# Design review of a nanobody against a Kribbella recombinase domain protein

The target is a resolvase/invertase-type recombinase catalytic domain-containing protein from Kribbella.

Target sequence, possibly a single domain: MTSSELYGFLHEDAFTSARQADDARSRMAAFAERWDFRLTKVYAEVGGNASSAFEQLREAVNEHGVPVVVHSAAHLAPYGDVRTILNELEEPSGLPVMASEAY

Starting nanobody, numbered sequentially rather than by an antibody scheme: QVQLQESGGGLVQAGGSLRLSCAVSGSTVSNYPMDWYRQAPGKQRELVASLFPNGRTNYADSVKGRFTITRDNAKNTVYLQMNSLKPEDTAVYYCHAVGLRATEEGEPTEYWGQGTQVTVSS

Backbone model:
């Protein structure tokens, strides 16, 4: 049985340093490996580009039905009601959005 | 509240089979990695089987090839099929769920059932 795909999402400018952002990416990769996912794309929102990475994630999830891991649910807050967004991202794959922050 | 309830235990002869059920209420079973643990008299609780979020499974060496963990989302239930049972499998079996779901609020990191007794006679 081959590992299933996983998409990641994080908001890079939510971190106070490049090191914290790198640590978050490393935790996300470790999370995927621990739970036997293949982390094929990380959608990262960077400063100055309003919501384009999030919209790309949304479109890709709807098209391919790939489950999602976020750094934390707080990173979804800029785009609307977090509970609604979590449910929207869950529907195409049937797997709840997961979080790697505590990993 | 999330609650886990085991059933299906009982007395069975060595070489026999049992299927344990873990009914989940208060949430959907697909939200959690699910485990089965067991605890024999005088021993520490040990991991028996795991069902990962992506559907992969893992088993303790002592049960590999004999036990199978599965999930039925329509019934919101996780199963442990136990074949070729041995007296050494005698234990209380516990269902366990690990919370990995992203939430705005905190969520307990794990949930446990009350246990169901399996007794394998020689």
């Amino acid at each position: 049985m081959t590992s299933s795909e996983l998409y990641g999402f994080l908001h890079e400018d939510a971190f106070t340093s490049a090191r914290q952002a790198d640590d978050a990416r490393s935790r996300m990769a470790a999370f995927a490996e621990r739970w036997d996912f293949r982390l094929t794309k990380v959608y990262a929102e960077v400063g100055g580009n309003a919501s384009s990475a999030f919209e790309q994630l949304r479109e890709a999830v709807n098209e391919h039905g790939v489950p999602v891991v976020v750094h934390s649910a707080a990173h979804l807050a800029p785009y609307g009601d977090v509970r609604t967004i979590l449910n929207e991202l869950e529907e195409p794959s049937g797997l709840p959005v997961m979080a790697s922050e505590a990993y | 509240q999330v609650q886990l309830q085991e059933s299906g235990g009982g007395l069975v002869q060595a070489g026999g089979s049992l299927r344990l059920s873990c009914a989940v209420s208060g949430s959907t079973v697909s939200n959690y990695p699910m485990d089965w643990y067991r605890q024999a008299p005088g021993k520490q609780r040990e991991l028996v089987a795991s069902l990962f979020p992506n559907g992969r499974t893992n088993y303790a060496d002592s049960v590999k090839g004999r036990f199978t963990i599965t999930r039925d989302n329509a019934k919101n239930t996780v199963y442990l099929q136990m074949n070729s049972l041995k007296p050494e499998d005698t234990a209380v079996y516990y269902c366990h769920a690990v919370g990995l779901r992203a939430t705005e609020e905190g969520e307990p990191t794990e949930y446990w059932g009350q246990g169901t007794q399996v007794t394998v006679s020689s």

All structures and binding effects described here are computed, and none has been measured.

Round 1. R56F replaces the binder's Arg56 in CDR2, which forms a salt bridge with target Asp36, rests against it and hydrogen-bonds to the backbone of target Met1. The edit is expected to reduce affinity, so the starting sequence remains the working design. No reliable binding pose emerges, but phenylalanine can supply neither the charge nor the side-chain hydrogen bond, which probably accounts for the loss.

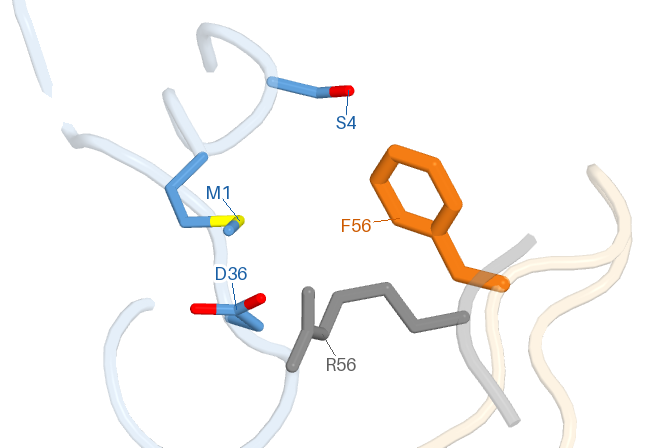
R56F is shown near target Met1, Ser4 and Asp36, with the old side chain gray, the new one orange and target residues blue. Throughout, dashed lines are the polar contacts of just the one model drawn; the text follows the consensus of the predictions, so the two can differ.

Round 2. P33L changes a CDR1 proline lying against target Trp35, and E104W changes a CDR3 glutamate touching target Val82. The predicted effect is negative, and both are dropped. The complex cannot be modelled with confidence. Either larger side chain might crowd the interface, but the pair does not reveal which.

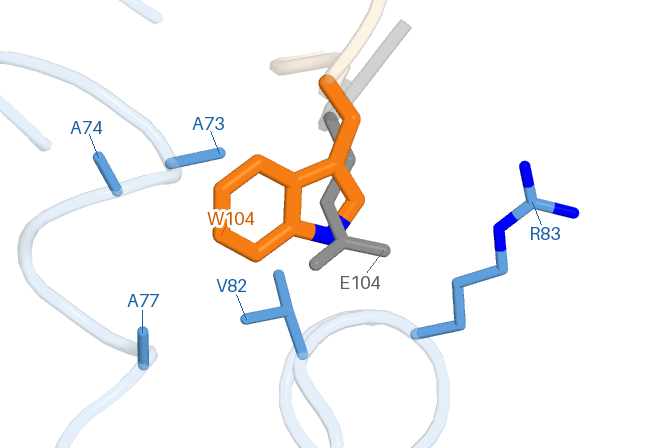
E104W is shown with target Ala73, Ala77, Val82 and Arg83.

Round 3. P53L alters a CDR2 proline that contacts target Trp35 and Phe37. It is expected to enhance affinity greatly and enters the working design. Leu53 now lies against target Met98. Elsewhere, binder Asn54 gains a hydrogen bond to target Asp36, while target Tyr103 gains a hydrogen bond with the backbone of binder Gly99 and packing from binder Leu100. Leucine plausibly reaches a hydrophobic surface that proline cannot, and may also let the loop settle differently.

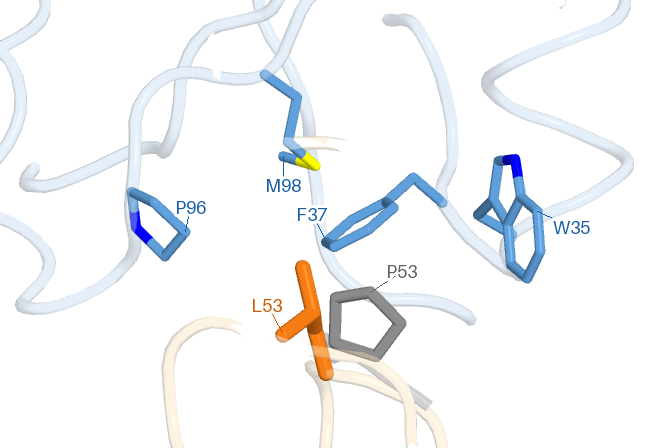
P53L is shown among target Trp35, Phe37, Pro96 and Met98.

Round 4. L100Y and A102L both fall in CDR3. Leu100 touches target Phe31, Trp35, Met98 and Tyr103, and its backbone pairs with that of target Ala99. Binder Ala102 pairs likewise with target Val97 and lies along Val97, Met98 and Ala99. The combination is predicted to be strongly deleterious and is discarded. There is no dependable pose to inspect. Backbone pairing holds the loop close to the target strand, so added bulk at either position may be hard to accommodate.

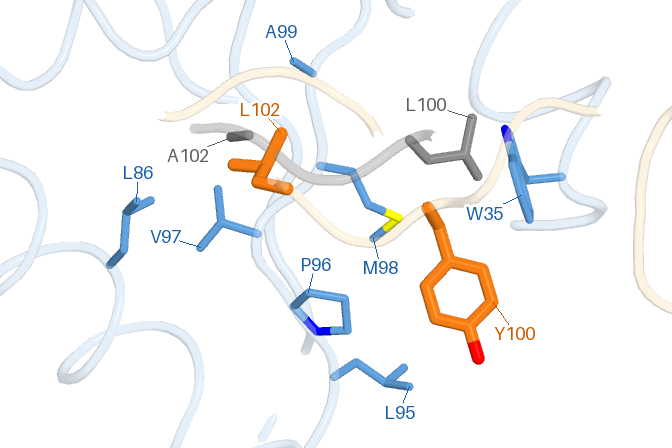
L100Y and A102L appear with target Trp35, Leu86 and Leu95 through Ala99.

Round 5. N54D replaces a CDR2 asparagine hydrogen-bonded to both the backbone and side chain of target Asp36. T109N replaces a CDR3 threonine that touches target Tyr103 and hydrogen-bonds to it through its own backbone. Together they are expected to reduce affinity sharply, and neither is kept. Asp54 only grazes target Leu95, and Asn109 meets target Ala102. Binder Arg56 gains a hydrogen bond to the target Asp36 backbone, but binder Asn31, Leu53 and Val98 lose their packing. Repulsion between Asp54 and target Asp36 may contribute.

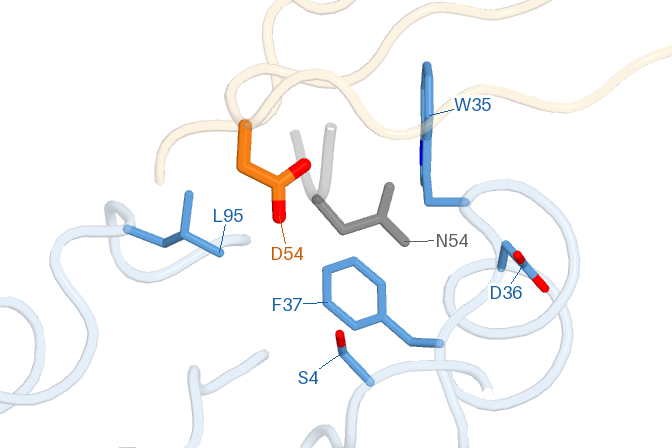
N54D is shown with target Ser4, Trp35, Asp36, Phe37 and Leu95.

Round 6. N54D now comes alone, changing the amide that bonds to target Asp36. The predicted effect is negative, and Asn54 stays. Asp54 hydrogen-bonds to target Ser4 instead, while binder Phe52 leaves target Trp35 and binder Leu53 leaves target Met98. The likely cause is the exchange of a hydrogen-bond donor for a negative charge beside another aspartate. The larger loss in round 5 suggests that T109N adds a cost there.

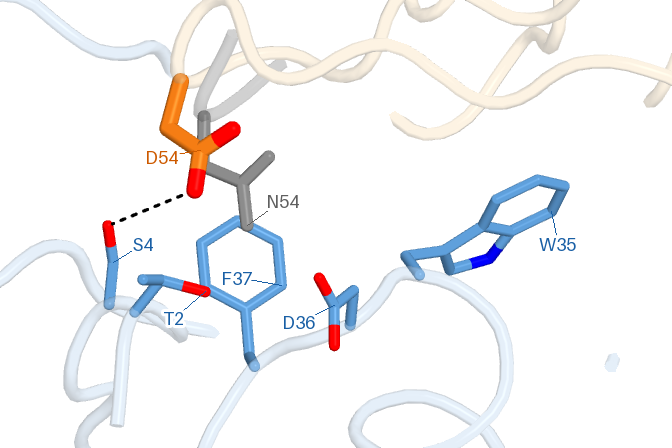
N54D is shown beside target Thr2, Ser4, Trp35, Asp36 and Phe37.

Round 7. L53N puts a polar amide in place of the leucine resting on target Met98. The edit is predicted to be strongly deleterious, so Leu53 remains. The resulting pose is too uncertain to interpret. Because the two side chains have similar branched shapes, the result suggests that hydrophobic character matters here.

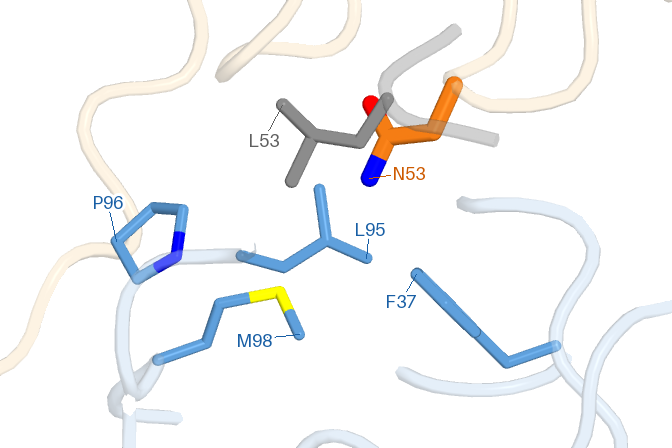
L53N appears with target Phe37, Leu95, Pro96 and Met98.

Round 8. S30P changes a CDR1 serine that only brushes target Leu95 and Pro96. A large reduction in affinity is expected, and the working design is unchanged. Pro30 still makes glancing contact with target Leu95, so the contacts do not explain the result. Proline restricts the backbone and removes its amide hydrogen, which might disturb the loop.

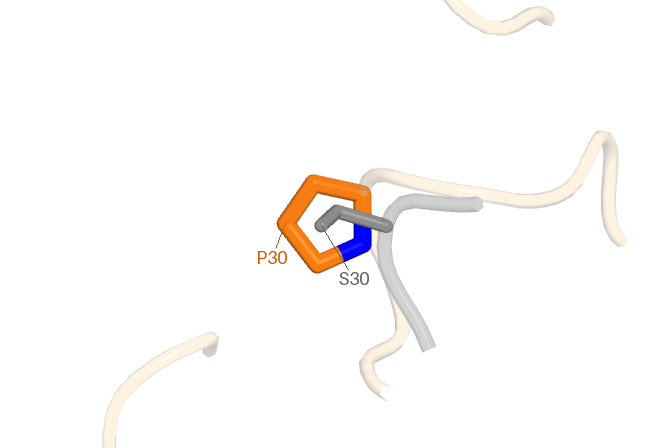
S30P is shown with no target residue close enough to draw.

Round 9. P33L, this time by itself, replaces the proline against target Trp35. It is predicted to be deleterious and is set aside. Leu33 still touches that tryptophan, but the backbone of binder Thr109 loses its hydrogen bond to target Tyr103. Proline's compact ring may suit the aromatic surface better, with leucine nudging CDR3 out of place.

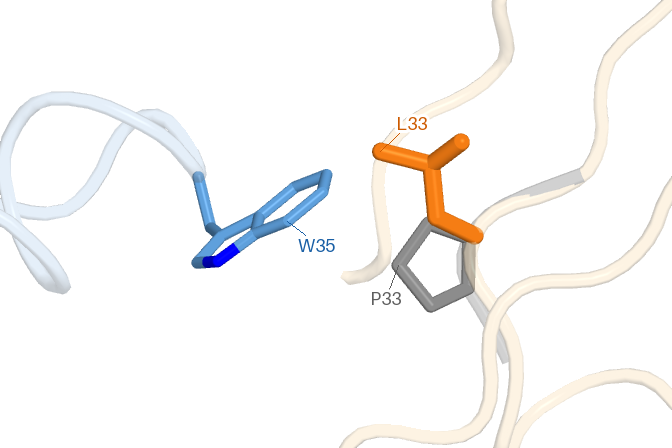
P33L is shown next to target Trp35.

Round 10. S30R replaces the serine skirting target Leu95 and Pro96, and T109R replaces the threonine that touches and hydrogen-bonds to target Tyr103. The predicted effect is positive, and both join the working design. Arg30 hydrogen-bonds to the backbone of target Gly94, and Arg109 to that of target Ala102 while still contacting target Tyr103. Binder Gly99 loses its bond to that tyrosine. Long hydrogen-bond donors probably reach backbone carbonyls that the shorter residues cannot, though neither edit can be credited alone.

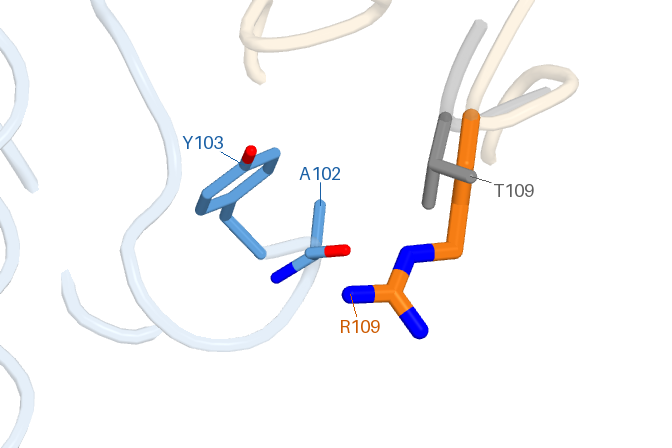
T109R is shown with target Ala102 and Tyr103.

Round 11. F52L changes a CDR2 phenylalanine lying against target Trp35 and Asp36. It is expected to enhance affinity and is carried forward. Leu52 keeps the tryptophan contact and gives up the aspartate. A smaller hydrophobic side chain may preserve the useful packing while leaving the carboxylate more room for water and polar partners.

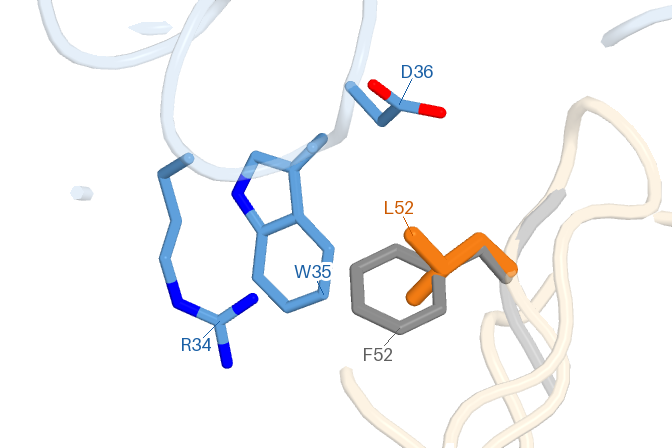
F52L appears beside target Arg34, Trp35 and Asp36.

Round 12. L52F returns phenylalanine to the position touching target Trp35, and P108E changes a CDR3 proline with no persistent target contact. The predicted effect is strongly negative, and both are dropped. Phe52 again touches target Trp35 and Asp36, while Glu108 finds no lasting partner. Binder Arg101 gains a salt bridge with target Glu90, but binder Arg30 and Asn31 lose packing and Arg109 loses its hydrogen bond. Undoing round 11 probably explains part of the loss, and removing a proline that may shape CDR3 could add to it.

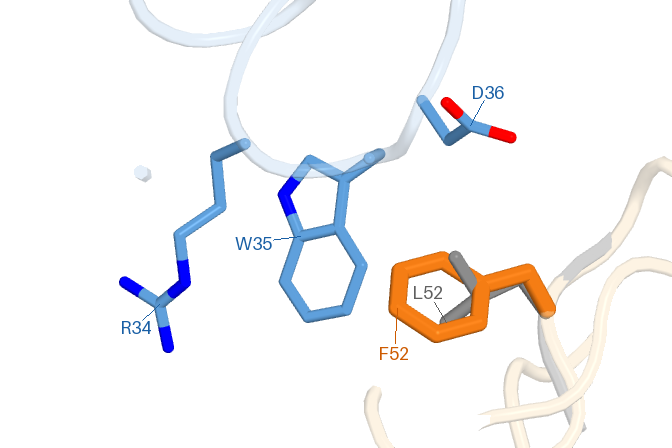
L52F is shown with target Arg34, Trp35 and Asp36.

Round 13. L53F alters the leucine now contacting target Pro96 and Met98, and G99F alters a CDR3 glycine that just grazes target Ala102. The pair is expected to reduce affinity greatly and is not retained. Phe53 spreads across target Phe37, Leu95, Pro96 and Met98, whereas Phe99 makes no stable contact. Binder Arg30 and Asn31 lose packing, and binder Asn54 loses a hydrogen bond to target Asp36. The ring at 53 may displace its neighbours, although bulk at 99 could also be responsible.

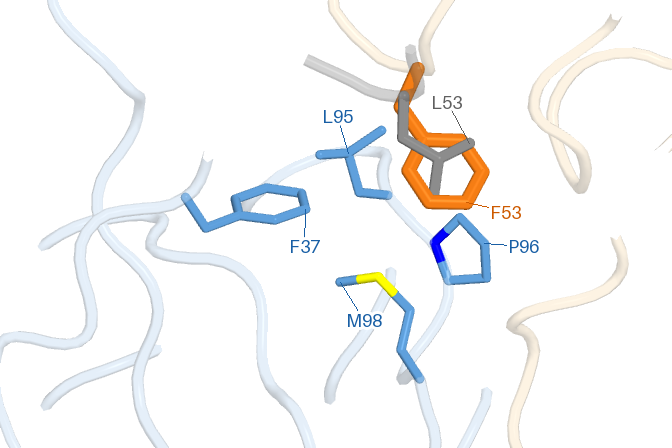
L53F is shown among target Phe37, Leu95, Pro96 and Met98.

Round 14. A102V changes the binder alanine lying along target Val97, Met98 and Ala99, and E105D shortens a CDR3 glutamate that currently has no steady partner. The combination is predicted to be deleterious, leaving the working design as it is. Val102 keeps those contacts and the backbone pairing, and also reaches target Ala73 and Leu86. Asp105 remains unengaged. Binder Arg101 gains the salt bridge to target Glu90, but binder Asn31 and Glu104 lose packing and Arg109 loses its hydrogen bond. Valine's branch may shift the loop, though its effect cannot be separated from that of E105D.

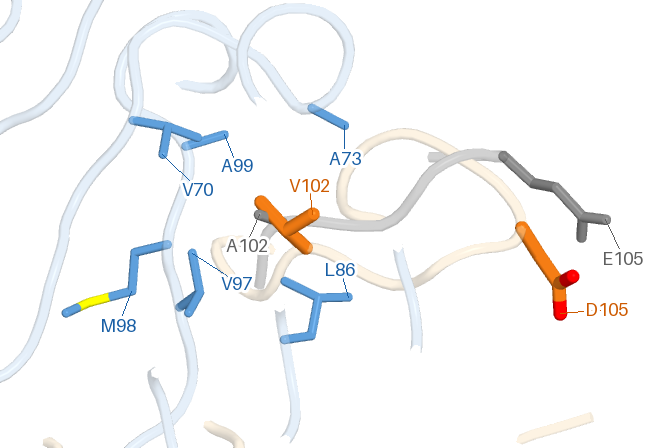
A102V and E105D appear with target Val70, Ala73, Leu86 and Val97 through Ala99.

Round 15. L52W replaces the leucine against target Trp35. L100Y replaces the leucine that touches target Phe31, Trp35 and Tyr103 and pairs with the target Ala99 backbone. The predicted effect is large and negative, so both leucines stay. The nanobody shifts: Trp52 moves onto target Glu33 and Arg34, and binder Pro33 and Leu53 also engage that arginine. Tyr100 keeps the backbone pairing but trades target Tyr103 for Met98, while binder Arg30 and Asn31 let go of target Gly94 and Pro96. One or both aromatic rings are probably too large for the previous arrangement.

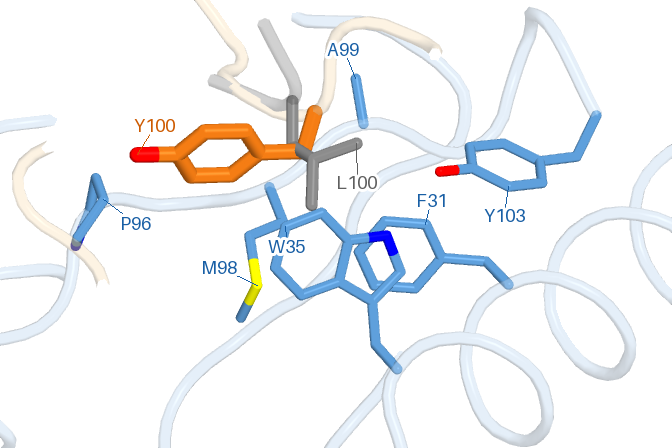
L100Y is shown with target Phe31, Trp35, Met98, Ala99 and Tyr103.

Round 16. G99N and T103S change CDR3 residues that lightly touch target Ala102 and Ala73, respectively. They are predicted to be beneficial together, and both are adopted. Asn99 has no consistent target contact, and Ser103 only brushes target Leu86. Binder Arg101 gains the salt bridge with target Glu90, and binder Glu105 hydrogen-bonds to the target Ala73 backbone, though it also nears the like charge of target Glu101. Binder Asn31 and Ala102 lose some packing. The benefit may be indirect, through loop shape, and cannot be assigned to either edit.

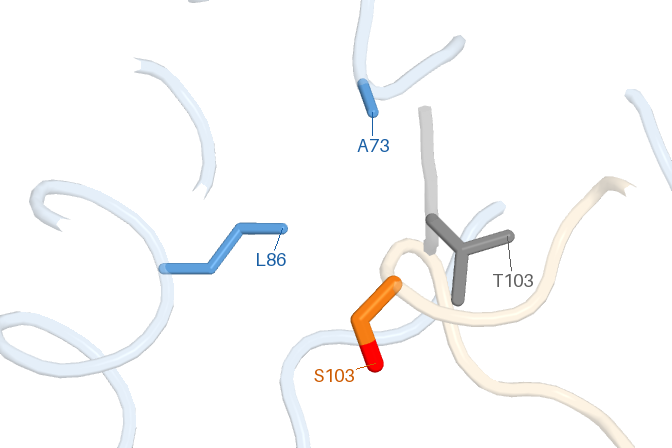
T103S is shown near target Ala73 and Leu86.

The best design overall is that of round 16, carrying S30R, F52L, P53L, G99N, T103S and T109R. It is predicted to bind far better than the starting nanobody, and its interface is modelled with confidence.

Final sequence: QVQLQESGGGLVQAGGSLRLSCAVSGSTVRNYPMDWYRQAPGKQRELVASLLLNGRTNYADSVKGRFTITRDNAKNTVYLQMNSLKPEDTAVYYCHAVNLRASEEGEPREYWGQGTQVTVSS

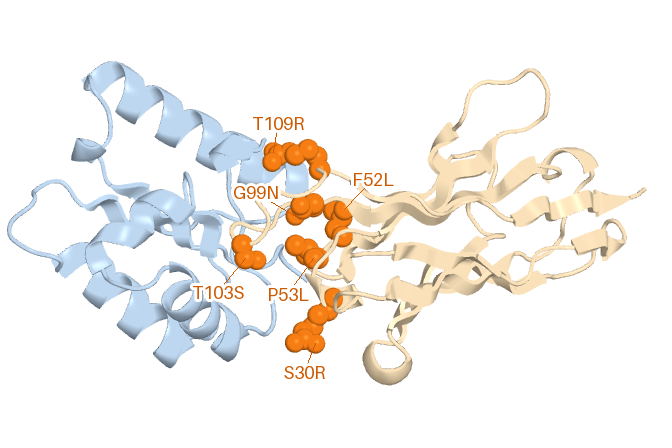
The whole final complex is shown with the target pale blue, the binder pale orange and side chains that differ from the start as orange spheres.

The predictions favor a binder that covers the target's hydrophobic surface around Trp35 and Met98 with moderately sized, nonaromatic side chains. Binder Pro33, Leu52, Val98 and Leu100 gather around target Trp35, while binder Leu53 lies on target Leu95 and Met98. The clearest evidence is for leucine over proline or asparagine at 53, and over phenylalanine at 52. Binder Leu100 and Ala102 also hold CDR3 to the target backbone at Ala99 and Val97.

Around this core, the models favor hydrogen-bond donors and positive charge. Binder Asn54 and Arg56 serve target Asp36, and binder Arg101 pairs with target Glu90. The binder's Arg30 and Arg109 are supported only as a pair, as are its Asn99 and Ser103.

The predictions argue against proline at binder position 30, leucine at 33, aspartate at 54 and phenylalanine at 56. Combinations that put aromatic rings at 52, 53, 99 or 100, or enlarge 102, also fare poorly, though the individual costs are mostly unresolved. Extra contacts at an edited residue are a poor guide to predicted affinity when contacts elsewhere in the interface are lost.